# Reading an antibody interface with a Eucalyptus KH type-2 domain-containing protein

The starting design is an antibody Fv modelled against a KH type-2 domain-containing protein from Eucalyptus. VH sits mainly on the target's helices, while VL lies along a strand and the neighbouring loops.

Target sequence: MARKVVIDLMTEDNTRKAKARTIATSAATDVISTRYVGERGTMLEVIAERIEADTVVGKIRKEAKLRDAKLISVGDQN

Starting design: VH: EVQLVQSGAEVKKPGESLKISCKGSGYDFTYSFIGWVRQMPGKGLEWMGIIIYFYGNTRYSPSFQGQVTISADKSITTAYLQWSSLKASDTAMYYCARGVLLTGGSKFDLWGQGTLVTVSS VL: DIVMTQTPLSSPVTLGQPASISCRSSQSLSQYGGNYDLSWLQQRPGQPPRLLIYEASKRASGVPDRFSGSGAGTDFTLKISRVEAEDVGVYYCMQTLYVIPTFGGGTKVEIK

A model of the two together, with the target as the first chain:
């Protein structure tokens, strides 16, 4: 069963968003897809078979320099 | 300028190993994918898999999992597609493609010229 | 897996006439901002694939404006407003929502 993780990047900067999406896709998890969601497009949705959500958020904070990025939800993808 | 250059055509026998290459130039390797696509004679395009080269992560389409190995050498911006034991059914044209993730989707805008692999007894 | 279904398989067209190619995905390709993770590729005879359209409707660099993409959700269309001889080839839709993309079966455009 796939998992859905939603991370608020707290930015509308397209350069940092593209980098964060690449980091999430490239993390050592079984990522199926990524997309931006939410009204301002600041929430990164990650669908994966297995995912260490806190690890992904940490990599985004460090590597995309998005210190305010935070985990919003973790759940099952139906 | 940015381009993907693939290794030359190969004529092989069943059971032989093979490693073909896709060399990128003029681009920051960190934020690109390299994918491999098969086209059997007279047939459509099939996605085989990708490498997410920043950490060397690979993903394979289900029908190619365990059939080939995708790898990369970041120091020379080169991706590889590899068979340990070729079959006649591996006769096909193989393309590499560079993809980038955009905030509104993925974009595979750069394609190699293709490598023809012929496997016959 | 996202299955991509293309119609027609073959589209013989008189020079200067329009062509229309349909692509349907097994699930929605929606992305933020009203965008969709759907690309169209052109493969001319003997040539590698070439990106025509990305995000369902955006023309790639150097693509003539006679090519247009449209659609939403699961239903997408590529149109060539006036087919030219250089447009002969096979056209593929491709979803890019999943990390592993998938292609449609292709549509051969040829001059009759």
């Amino acid at each position: 069963m796939a998992r859905k993780v939603v991370i608020d990047l707290m930015t509308e900067d397209n350069t940092r968003k593209a980098k964060a999406r690449t980091i999430a896709t490239s993390a050592a998890t079984d990522v199926i897809s990524t997309r931006y969601v939410g009204e301002r497009g600041t929430m990164l949705e990650v669908i994966a078979e297995r995912i260490e959500a806190d690890t992904v958020v940490g990599k985004i904070r460090k590597e995309a320099k998005l210190r305010d990025a935070k985990l919003i939800s973790v759940g099952d993808q139906n | 300028e940015v381009q993907l250059v693939q290794s030359g055509a190969e004529v092989k026998k069943p059971g032989e190993s093979l490693k073909i290459s896709c060399k990128g130039s003029g681009y920051d390797f960190t934020y690109s994918f390299i994918g491999w696509v098969r086209q059997m004679p007279g047939k459509g395009l099939e996605w085989m898999g990708i490498i997410i080269y920043f950490y060397g992560n690979t993903r394979y389409s289900p029908s190619f999992q365990g059939q080939v190995t995708i790898s990369a050498d970041k120091s020379i911006t080169t991706a590889y597609l590899q068979w340990s034991s070729l079959k006649a059914s591996d006769t096909a044209m193989y393309y590499c493609a560079r993809g980038v993730l955009l905030t509104g989707g993925s974009k595979f805008d750069l394609w190699g010229q293709g490598t023809l692999v012929t496997v016959s007894s | 897996d996202i299955v991509m279904t293309q119609t027609p398989l073959s589209s013989p067209v008189t020079l200067g006439q329009p062509a229309s190619i349909s692509c349907r995905s097994s699930q929605s390709l929606s992305q933020y901002g009203g965008n969709y993770d759907l690309s169209w590729l052109q493969q001319r005879p003997g040539q590698p694939p070439r990106l025509l359209i990305y995000e369902a409707s955006k023309r790639a660099s150097g693509v003539p404006d006679r090519f247009s993409g449209s659609g939403a959700g699961t239903d997408f269309t590529l149109k060539i407003s006036r087919v030219e001889a250089e447009d002969v080839g096979v056209y593929y839709c491709m979803q890019t929502l999943y990390v592993i993309p998938t292609f449609g079966g292709g549509t051969k455009v040829e001059i009759k």

Numbering is sequential along each chain. Binder residues are marked VH or VL, and unmarked residues belong to the target. CDR-H1 meets helical Thr22 and Thr25, CDR-H2 gathers around Ser26, and CDR-H3 reaches Asn14, Lys17 and Arg21. CDR-L1 and CDR-L3 cover the strand from Ile32 to Tyr36.

All structures and outcomes here are computed predictions, plausible but untested by experiment. Each trial mutates the incumbent, the best design so far, and is compared with it.

## Trial 1: VH Tyr31→Trp / VH Asn57→Tyr / VL Leu97→Phe / VL Val99→Arg

What do larger side chains in CDR-H1, CDR-H2 and CDR-L3 do?

Prediction: The modelled interface deteriorates sharply, and no reliable pose emerges. VL Val99 normally nestles against Thr25, Val31 and Ile32, where a long, charged arginine may not fit, but any of the four mutations could be responsible.

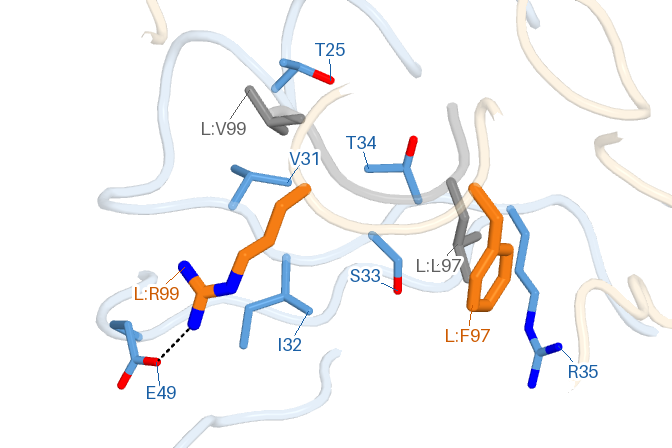
VL Val99→Arg / VL Leu97→Phe near Val31, Ile32 and Arg35, with old side chains gray, new ones orange and target residues blue. Here and below, any dashes link polar atoms that lie close in one sampled model; the text goes by what most predictions agree on, which may be fewer bonds.

## Trial 2: VH Ile52→Leu

Does moving a side-chain branch in CDR-H2 matter?

Prediction: The mutation is expected to enhance affinity and is carried forward. Isoleucine touches Ser26, whereas leucine reaches Thr25 too. VH Phe54 also gains Ile23 and Glu63, and VH Tyr55 gains Ala27, suggesting that branching farther from the backbone lets the loop settle against the helices.

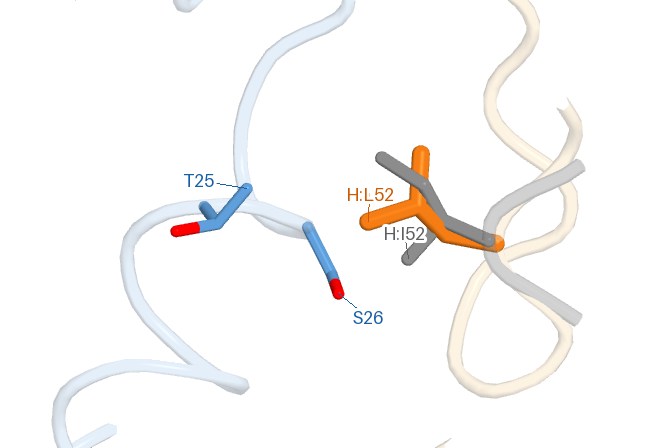
VH Ile52→Leu beside Thr25 and Ser26.

## Trial 3: VH Tyr55→Phe / VH Thr103→Ala

What follows when CDR-H2 and CDR-H3 each shed a hydroxyl?

Prediction: Predicted affinity rises, and this variant becomes the incumbent. VH Phe55 keeps Ser26 but gives up Ala27 and Lys59, including a hydrogen bond to the lysine. VH Ala103 keeps Asn14 and Lys17 but leaves Ala18, and VH Phe54 loses its recent contacts. These losses do not explain the gain.

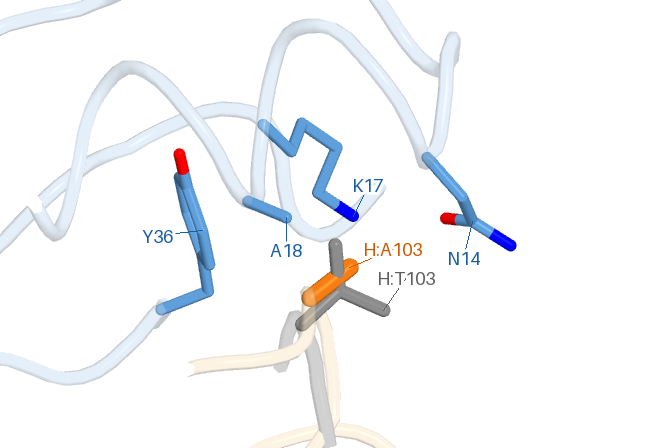
VH Thr103→Ala with Asn14, Lys17 and Ala18.

## Trial 4: VH Leu52→Phe / VH Phe55→Tyr / VH Leu101→Tyr / VL Tyr98→Gln

How does adding rings to CDR-H2 and CDR-H3 while removing one from CDR-L3 play out?

Prediction: The set is predicted to destabilize the complex. VH Tyr101 extends from Arg21 to Thr22 and Thr25, VH Tyr55 regains Ala27 and Lys59, and VH Phe52 trades Ser26 for Thr25. However, VH Phe33 leaves Thr25, and VL Gln98 only grazes Ile32, which tyrosine had covered. Wider VH contact is evidently not enough.

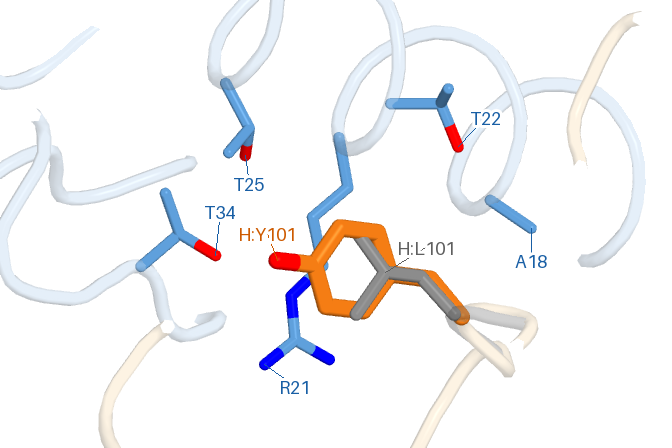
VH Leu101→Tyr facing Arg21, Thr22 and Thr25.

## Trial 5: VH Leu52→Phe / VH Phe55→Tyr

What does the CDR-H2 pair do alone?

Prediction: Predicted affinity is about unchanged, and the incumbent stays. VH Phe52 covers Thr25 and Ser26, and VH Tyr55 adds Ala27 and Lys59, while VH Phe33 again loses Thr25. The decline in trial 4 therefore probably involves VH Tyr101, VL Gln98 or both.

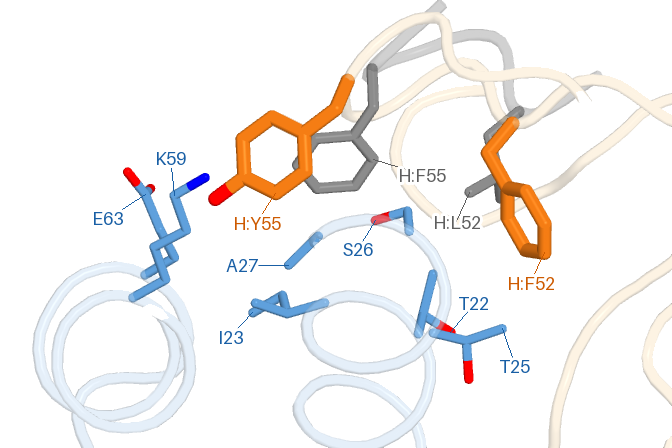
VH Leu52→Phe / VH Phe55→Tyr near Thr25, Ser26 and Lys59.

## Trial 6: VH Tyr31→Glu / VL Tyr32→Leu

How do an acid in CDR-H1 and a leucine in CDR-L1 compare with tyrosines?

Prediction: Together they are expected to reduce affinity. VH Glu31 replaces packing against Lys19 and Thr22 with a salt bridge to Lys19, and VH Arg59 pairs with Asp30. VL Leu32 retains Tyr36 and Gly41 but loses Arg40 and a hydrogen bond to the Glu39 backbone. The new charge pairs apparently do not compensate.

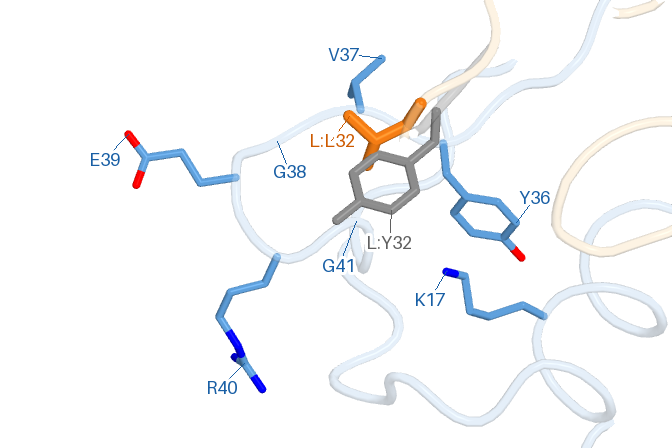
VL Tyr32→Leu beside Tyr36, Glu39, Arg40 and Gly41.

## Trial 7: VH Tyr31→Asp / VH Ala103→Met / VL Tyr32→Asp / VL Val99→His

What if both tyrosines become aspartates while CDR-H3 and CDR-L3 take larger residues?

Prediction: Predicted affinity falls steeply. The binder has no dependable placement, so new contacts cannot be read. Short acids probably cannot cover the surfaces the rings did, and histidine may crowd the valine's site by Ile32.

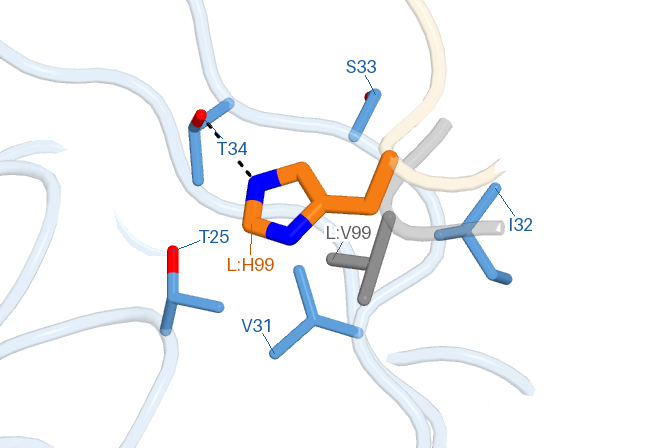
VL Val99→His with Thr25, Val31 and Ile32.

## Trial 8: VH Gly105→Trp / VL Tyr98→Leu

What comes of tryptophan in CDR-H3 and leucine in CDR-L3?

Prediction: The pair is predicted to be very harmful, leaving the pose uncertain. In the incumbent, the VH Gly105 backbone hydrogen-bonds to Arg21 and VL Tyr98 rests on Ile32. Tryptophan may lack room or disturb a loop shape that needs glycine, although its effect is not isolated.

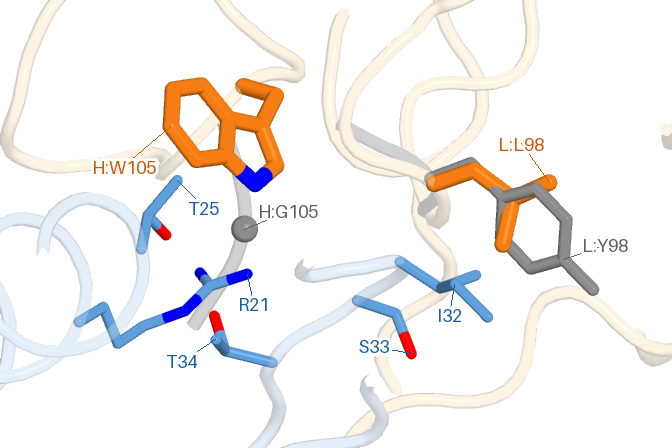
VH Gly105→Trp / VL Tyr98→Leu laid onto the earlier design's pose, near Arg21 and Ile32.

## Trial 9: VL Tyr32→Leu

How does this CDR-L1 mutation fare by itself?

Prediction: The modelled interface deteriorates. Leucine again holds Tyr36 and Gly41 while losing Arg40 and the Glu39 backbone bond, and a new bond from VL Gln31 to the Thr34 backbone does not make up the difference. Tyrosine's reach and hydroxyl seem to suit this target loop.

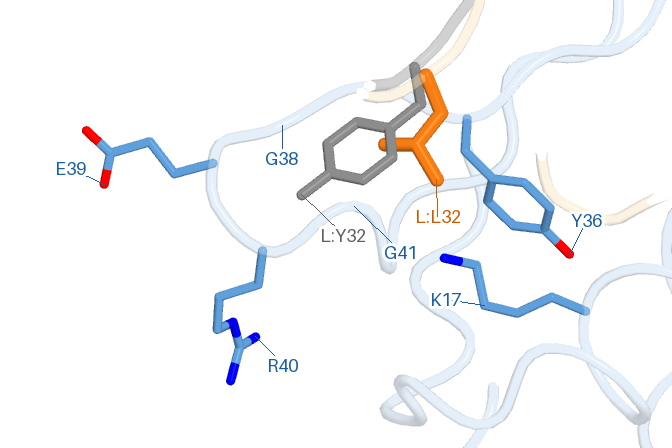
VL Tyr32→Leu facing Tyr36 and the Gly38 to Gly41 loop.

## Trial 10: VH Phe55→Tyr / VH Leu101→Phe / VL Thr96→Gly / VL Tyr98→Gln

What does phenylalanine in CDR-H3 do alongside these CDR-H2 and CDR-L3 mutations?

Prediction: The combination is predicted to be harmless but no better, so the incumbent remains. VH Phe101 adds Thr22 to its Arg21 contact, and VH Tyr55 meets Lys59 and hydrogen-bonds to Glu63. VL Gln98 only brushes Ile32, and VL position 96 has no lasting contact either way. Gains and losses may cancel.

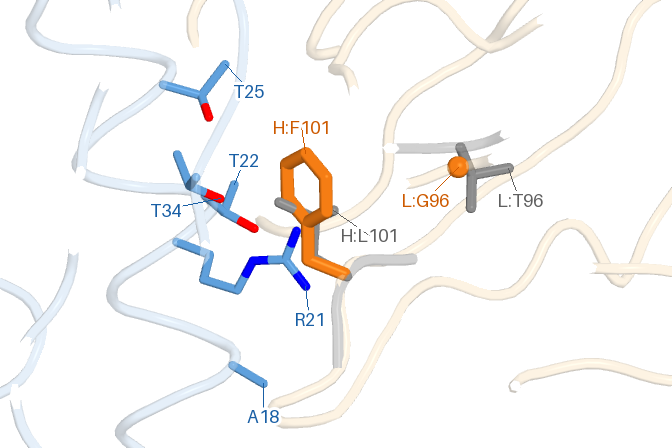
VH Leu101→Phe / VL Thr96→Gly with Arg21, Thr22 and Thr34.

## Trial 11: VH Phe55→Tyr / VH Gly56→Leu / VH Leu101→Phe / VH Ser106→Thr

What if the same VH aromatics come with other mutations in CDR-H2 and CDR-H3?

Prediction: This set is predicted to stabilize the complex, and all four mutations enter the incumbent. VH Phe101 spans Arg21, Thr22 and Thr25, and VH Thr106 hydrogen-bonds to Arg21 where serine had no steady partner. VH Tyr55 adds Ala27 and Lys59 and bonds through its backbone to Ser26, which VH Leu56 merely skims. VH Phe54 regains Ile23 and Glu63. Fuller coverage of the helices may explain the gain, but no single mutation can be credited.

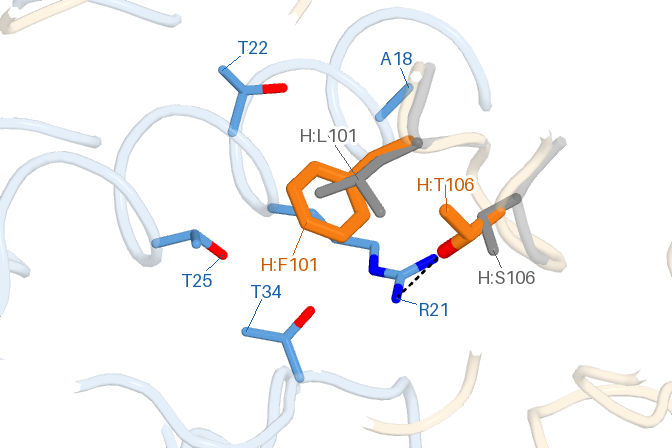
VH Leu101→Phe / VH Ser106→Thr around Arg21, Thr22 and Thr25.

## Trial 12: VH Tyr55→His / VH Gly105→Lys / VL Tyr32→Arg / VL Leu97→Trp

How does the interface respond to more basic side chains and a CDR-L3 tryptophan?

Prediction: The mutations are expected to reduce affinity greatly. Yet VH His55 bonds to Ser26 and Glu63, VH Lys105 keeps the backbone bond to Arg21, VL Arg32 bonds to the Gly38 and Glu39 backbones, and VL Trp97 meets Arg35. Elsewhere, VH Asn57 loses a bond to Ser26 and VL Ser30 its bond to Arg35. The contacts hardly explain so large a drop; positive charge near Arg21 and Arg40 may contribute.

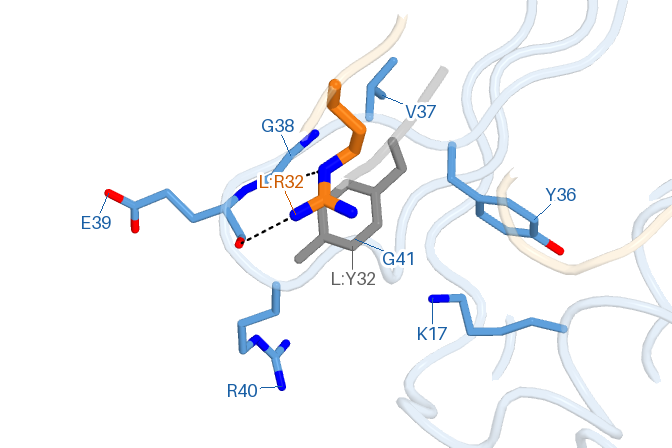
VL Tyr32→Arg beside Tyr36, Gly38, Glu39 and Arg40.

## Trial 13: VH Arg59→Gln

Does removing this CDR-H2 charge make a difference?

Prediction: Modelled affinity holds roughly level, and the mutation is not kept. Arginine hydrogen-bonds to the Thr25 and Ala28 backbones, whereas glutamine bonds to that of Val31, and both lie against Asp30. One polar attachment appears to substitute for another.

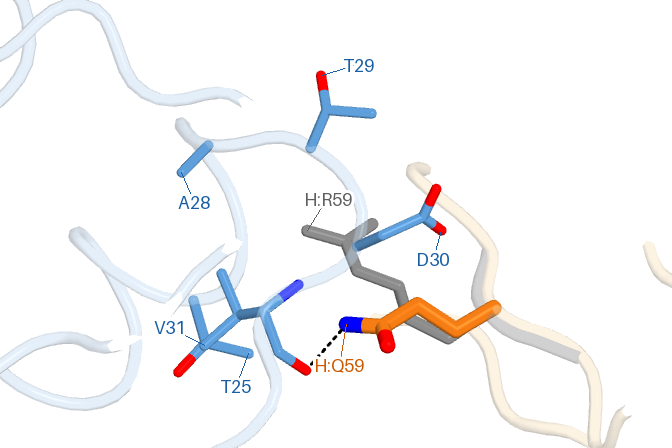
VH Arg59→Gln near Ala28, Asp30 and Val31.

## Trial 14: VH Arg59→Leu / VH Ala103→Leu

What about leucine at that position and in CDR-H3?

Prediction: Predicted affinity falls. VH Leu59 touches Asp30 and Val31, but its side chain cannot hydrogen-bond. VH Leu103 exchanges Lys17 for Tyr36, while the bonds from VH Asn57 to Ser26 and from VH Thr106 to Arg21 disappear. Either leucine could be unsettling the polar network.

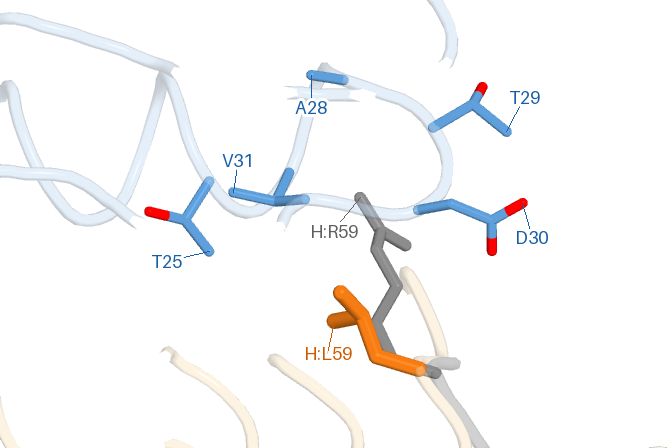
VH Arg59→Leu with Thr25, Asp30 and Val31.

## Trial 15: VH Phe101→Ile / VH Gly105→Arg / VL Gln31→Arg / VL Tyr98→Ile

What happens when each chain receives an isoleucine and an arginine?

Prediction: The set is predicted to destabilize the complex severely, with no trustworthy pose. VH Gly105 normally bonds to Arg21, and VL Gln31 in CDR-L1 lies against Arg35, so the new arginines may be repelled. Losing the rings over Thr22 and Ile32 could add to the cost.

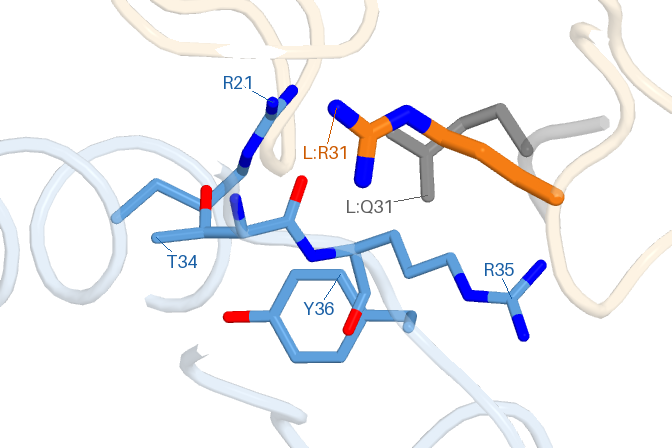
VL Gln31→Arg laid onto the earlier design's pose, near Thr34, Arg35 and Tyr36.

## Trial 16: VH Tyr31→Gln / VH Leu102→Tyr / VL Ser30→Tyr / VL Tyr32→Ile

What is the effect of relocating a tyrosine within each chain?

Prediction: The exchange is predicted to be harmful. VH Gln31 keeps Lys19 but loses Thr22 and Ile23, and VL Ile32 retains only Tyr36. VH Tyr102 in CDR-H3 and VL Tyr30 in CDR-L1 simply preserve backbone bonds to Arg21 and Arg35, so their rings seem to offer nothing in return.

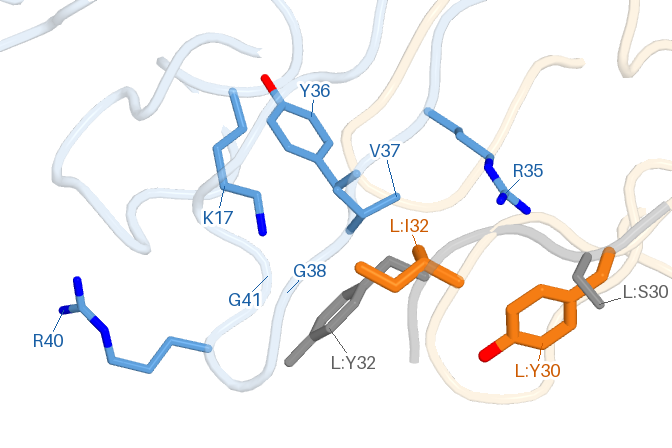
VL Ser30→Tyr / VL Tyr32→Ile beside Arg35, Tyr36 and Arg40.

## Trial 17: VH Asn57→Phe / VH Arg59→Gln / VH Phe101→Tyr / VH Leu102→Gln

How does a less polar CDR-H2 combine with a more polar CDR-H3?

Prediction: The modelled interface deteriorates badly. VH Phe57 touches Thr25, Ser26 and Val31 but lacks asparagine's hydrogen bonds to the first two. VH Gln102 loses the backbone bond to Arg21, although VH Tyr101 bonds to Thr25. Since VH Arg59→Gln is neutral alone, the other mutations are likelier causes.

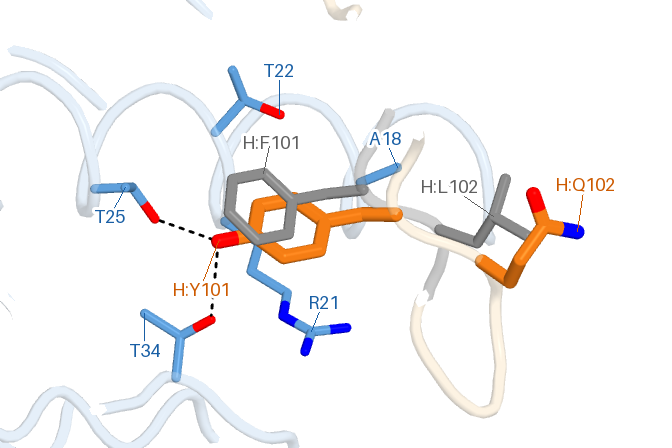
VH Phe101→Tyr / VH Leu102→Gln facing Arg21, Thr22 and Thr25.

## The final design

The overall best is the trial 11 variant, whose predicted affinity is far above that of the start. It carries VH Ile52→Leu / VH Gly56→Leu / VH Leu101→Phe / VH Thr103→Ala / VH Ser106→Thr. VH position 55 is back to tyrosine, and VL is unchanged.

Final design: VH: EVQLVQSGAEVKKPGESLKISCKGSGYDFTYSFIGWVRQMPGKGLEWMGIILYFYLNTRYSPSFQGQVTISADKSITTAYLQWSSLKASDTAMYYCARGVFLAGGTKFDLWGQGTLVTVSS VL: DIVMTQTPLSSPVTLGQPASISCRSSQSLSQYGGNYDLSWLQQRPGQPPRLLIYEASKRASGVPDRFSGSGAGTDFTLKISRVEAEDVGVYYCMQTLYVIPTFGGGTKVEIK

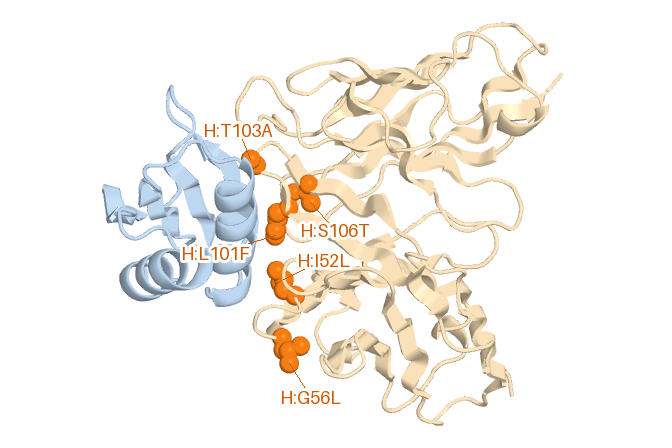
The whole final complex, with the target pale blue, the binder pale orange and side chains that differ from the start as orange spheres.

## What this target wants from a binder

Against the helices, the predictions favor leucine at VH 52, the only improvement isolated by a single mutation. They also favor combinations containing phenylalanine at VH 101, alanine at VH 103 and threonine at VH 106. Aromatic VH Tyr31, VH Phe54 and VH Tyr55 complete the packing. Hydrogen bonds run from VH Asn57 to Thr25 and Ser26, from CDR-H3 to Arg21, and to the target backbone from VH 59, where arginine or glutamine serves.

Along the strand and loop, the predictions favor tyrosine at VL 32, for which leucine is a poorer substitute. VL Ser30 and VL Gln31 hold the region around Arg35, while VL Tyr98 and compact VL Val99 cover Ile32.

The predictions disfavor replacing VH Gly105 or VH Tyr31, enlarging VL Leu97 or VL Val99, placing a ring at VH 57, and adding positive charge near the target's arginines. These warnings come from combined mutations, so each is tentative. Extra contacts or salt bridges alone do not reliably raise predicted affinity.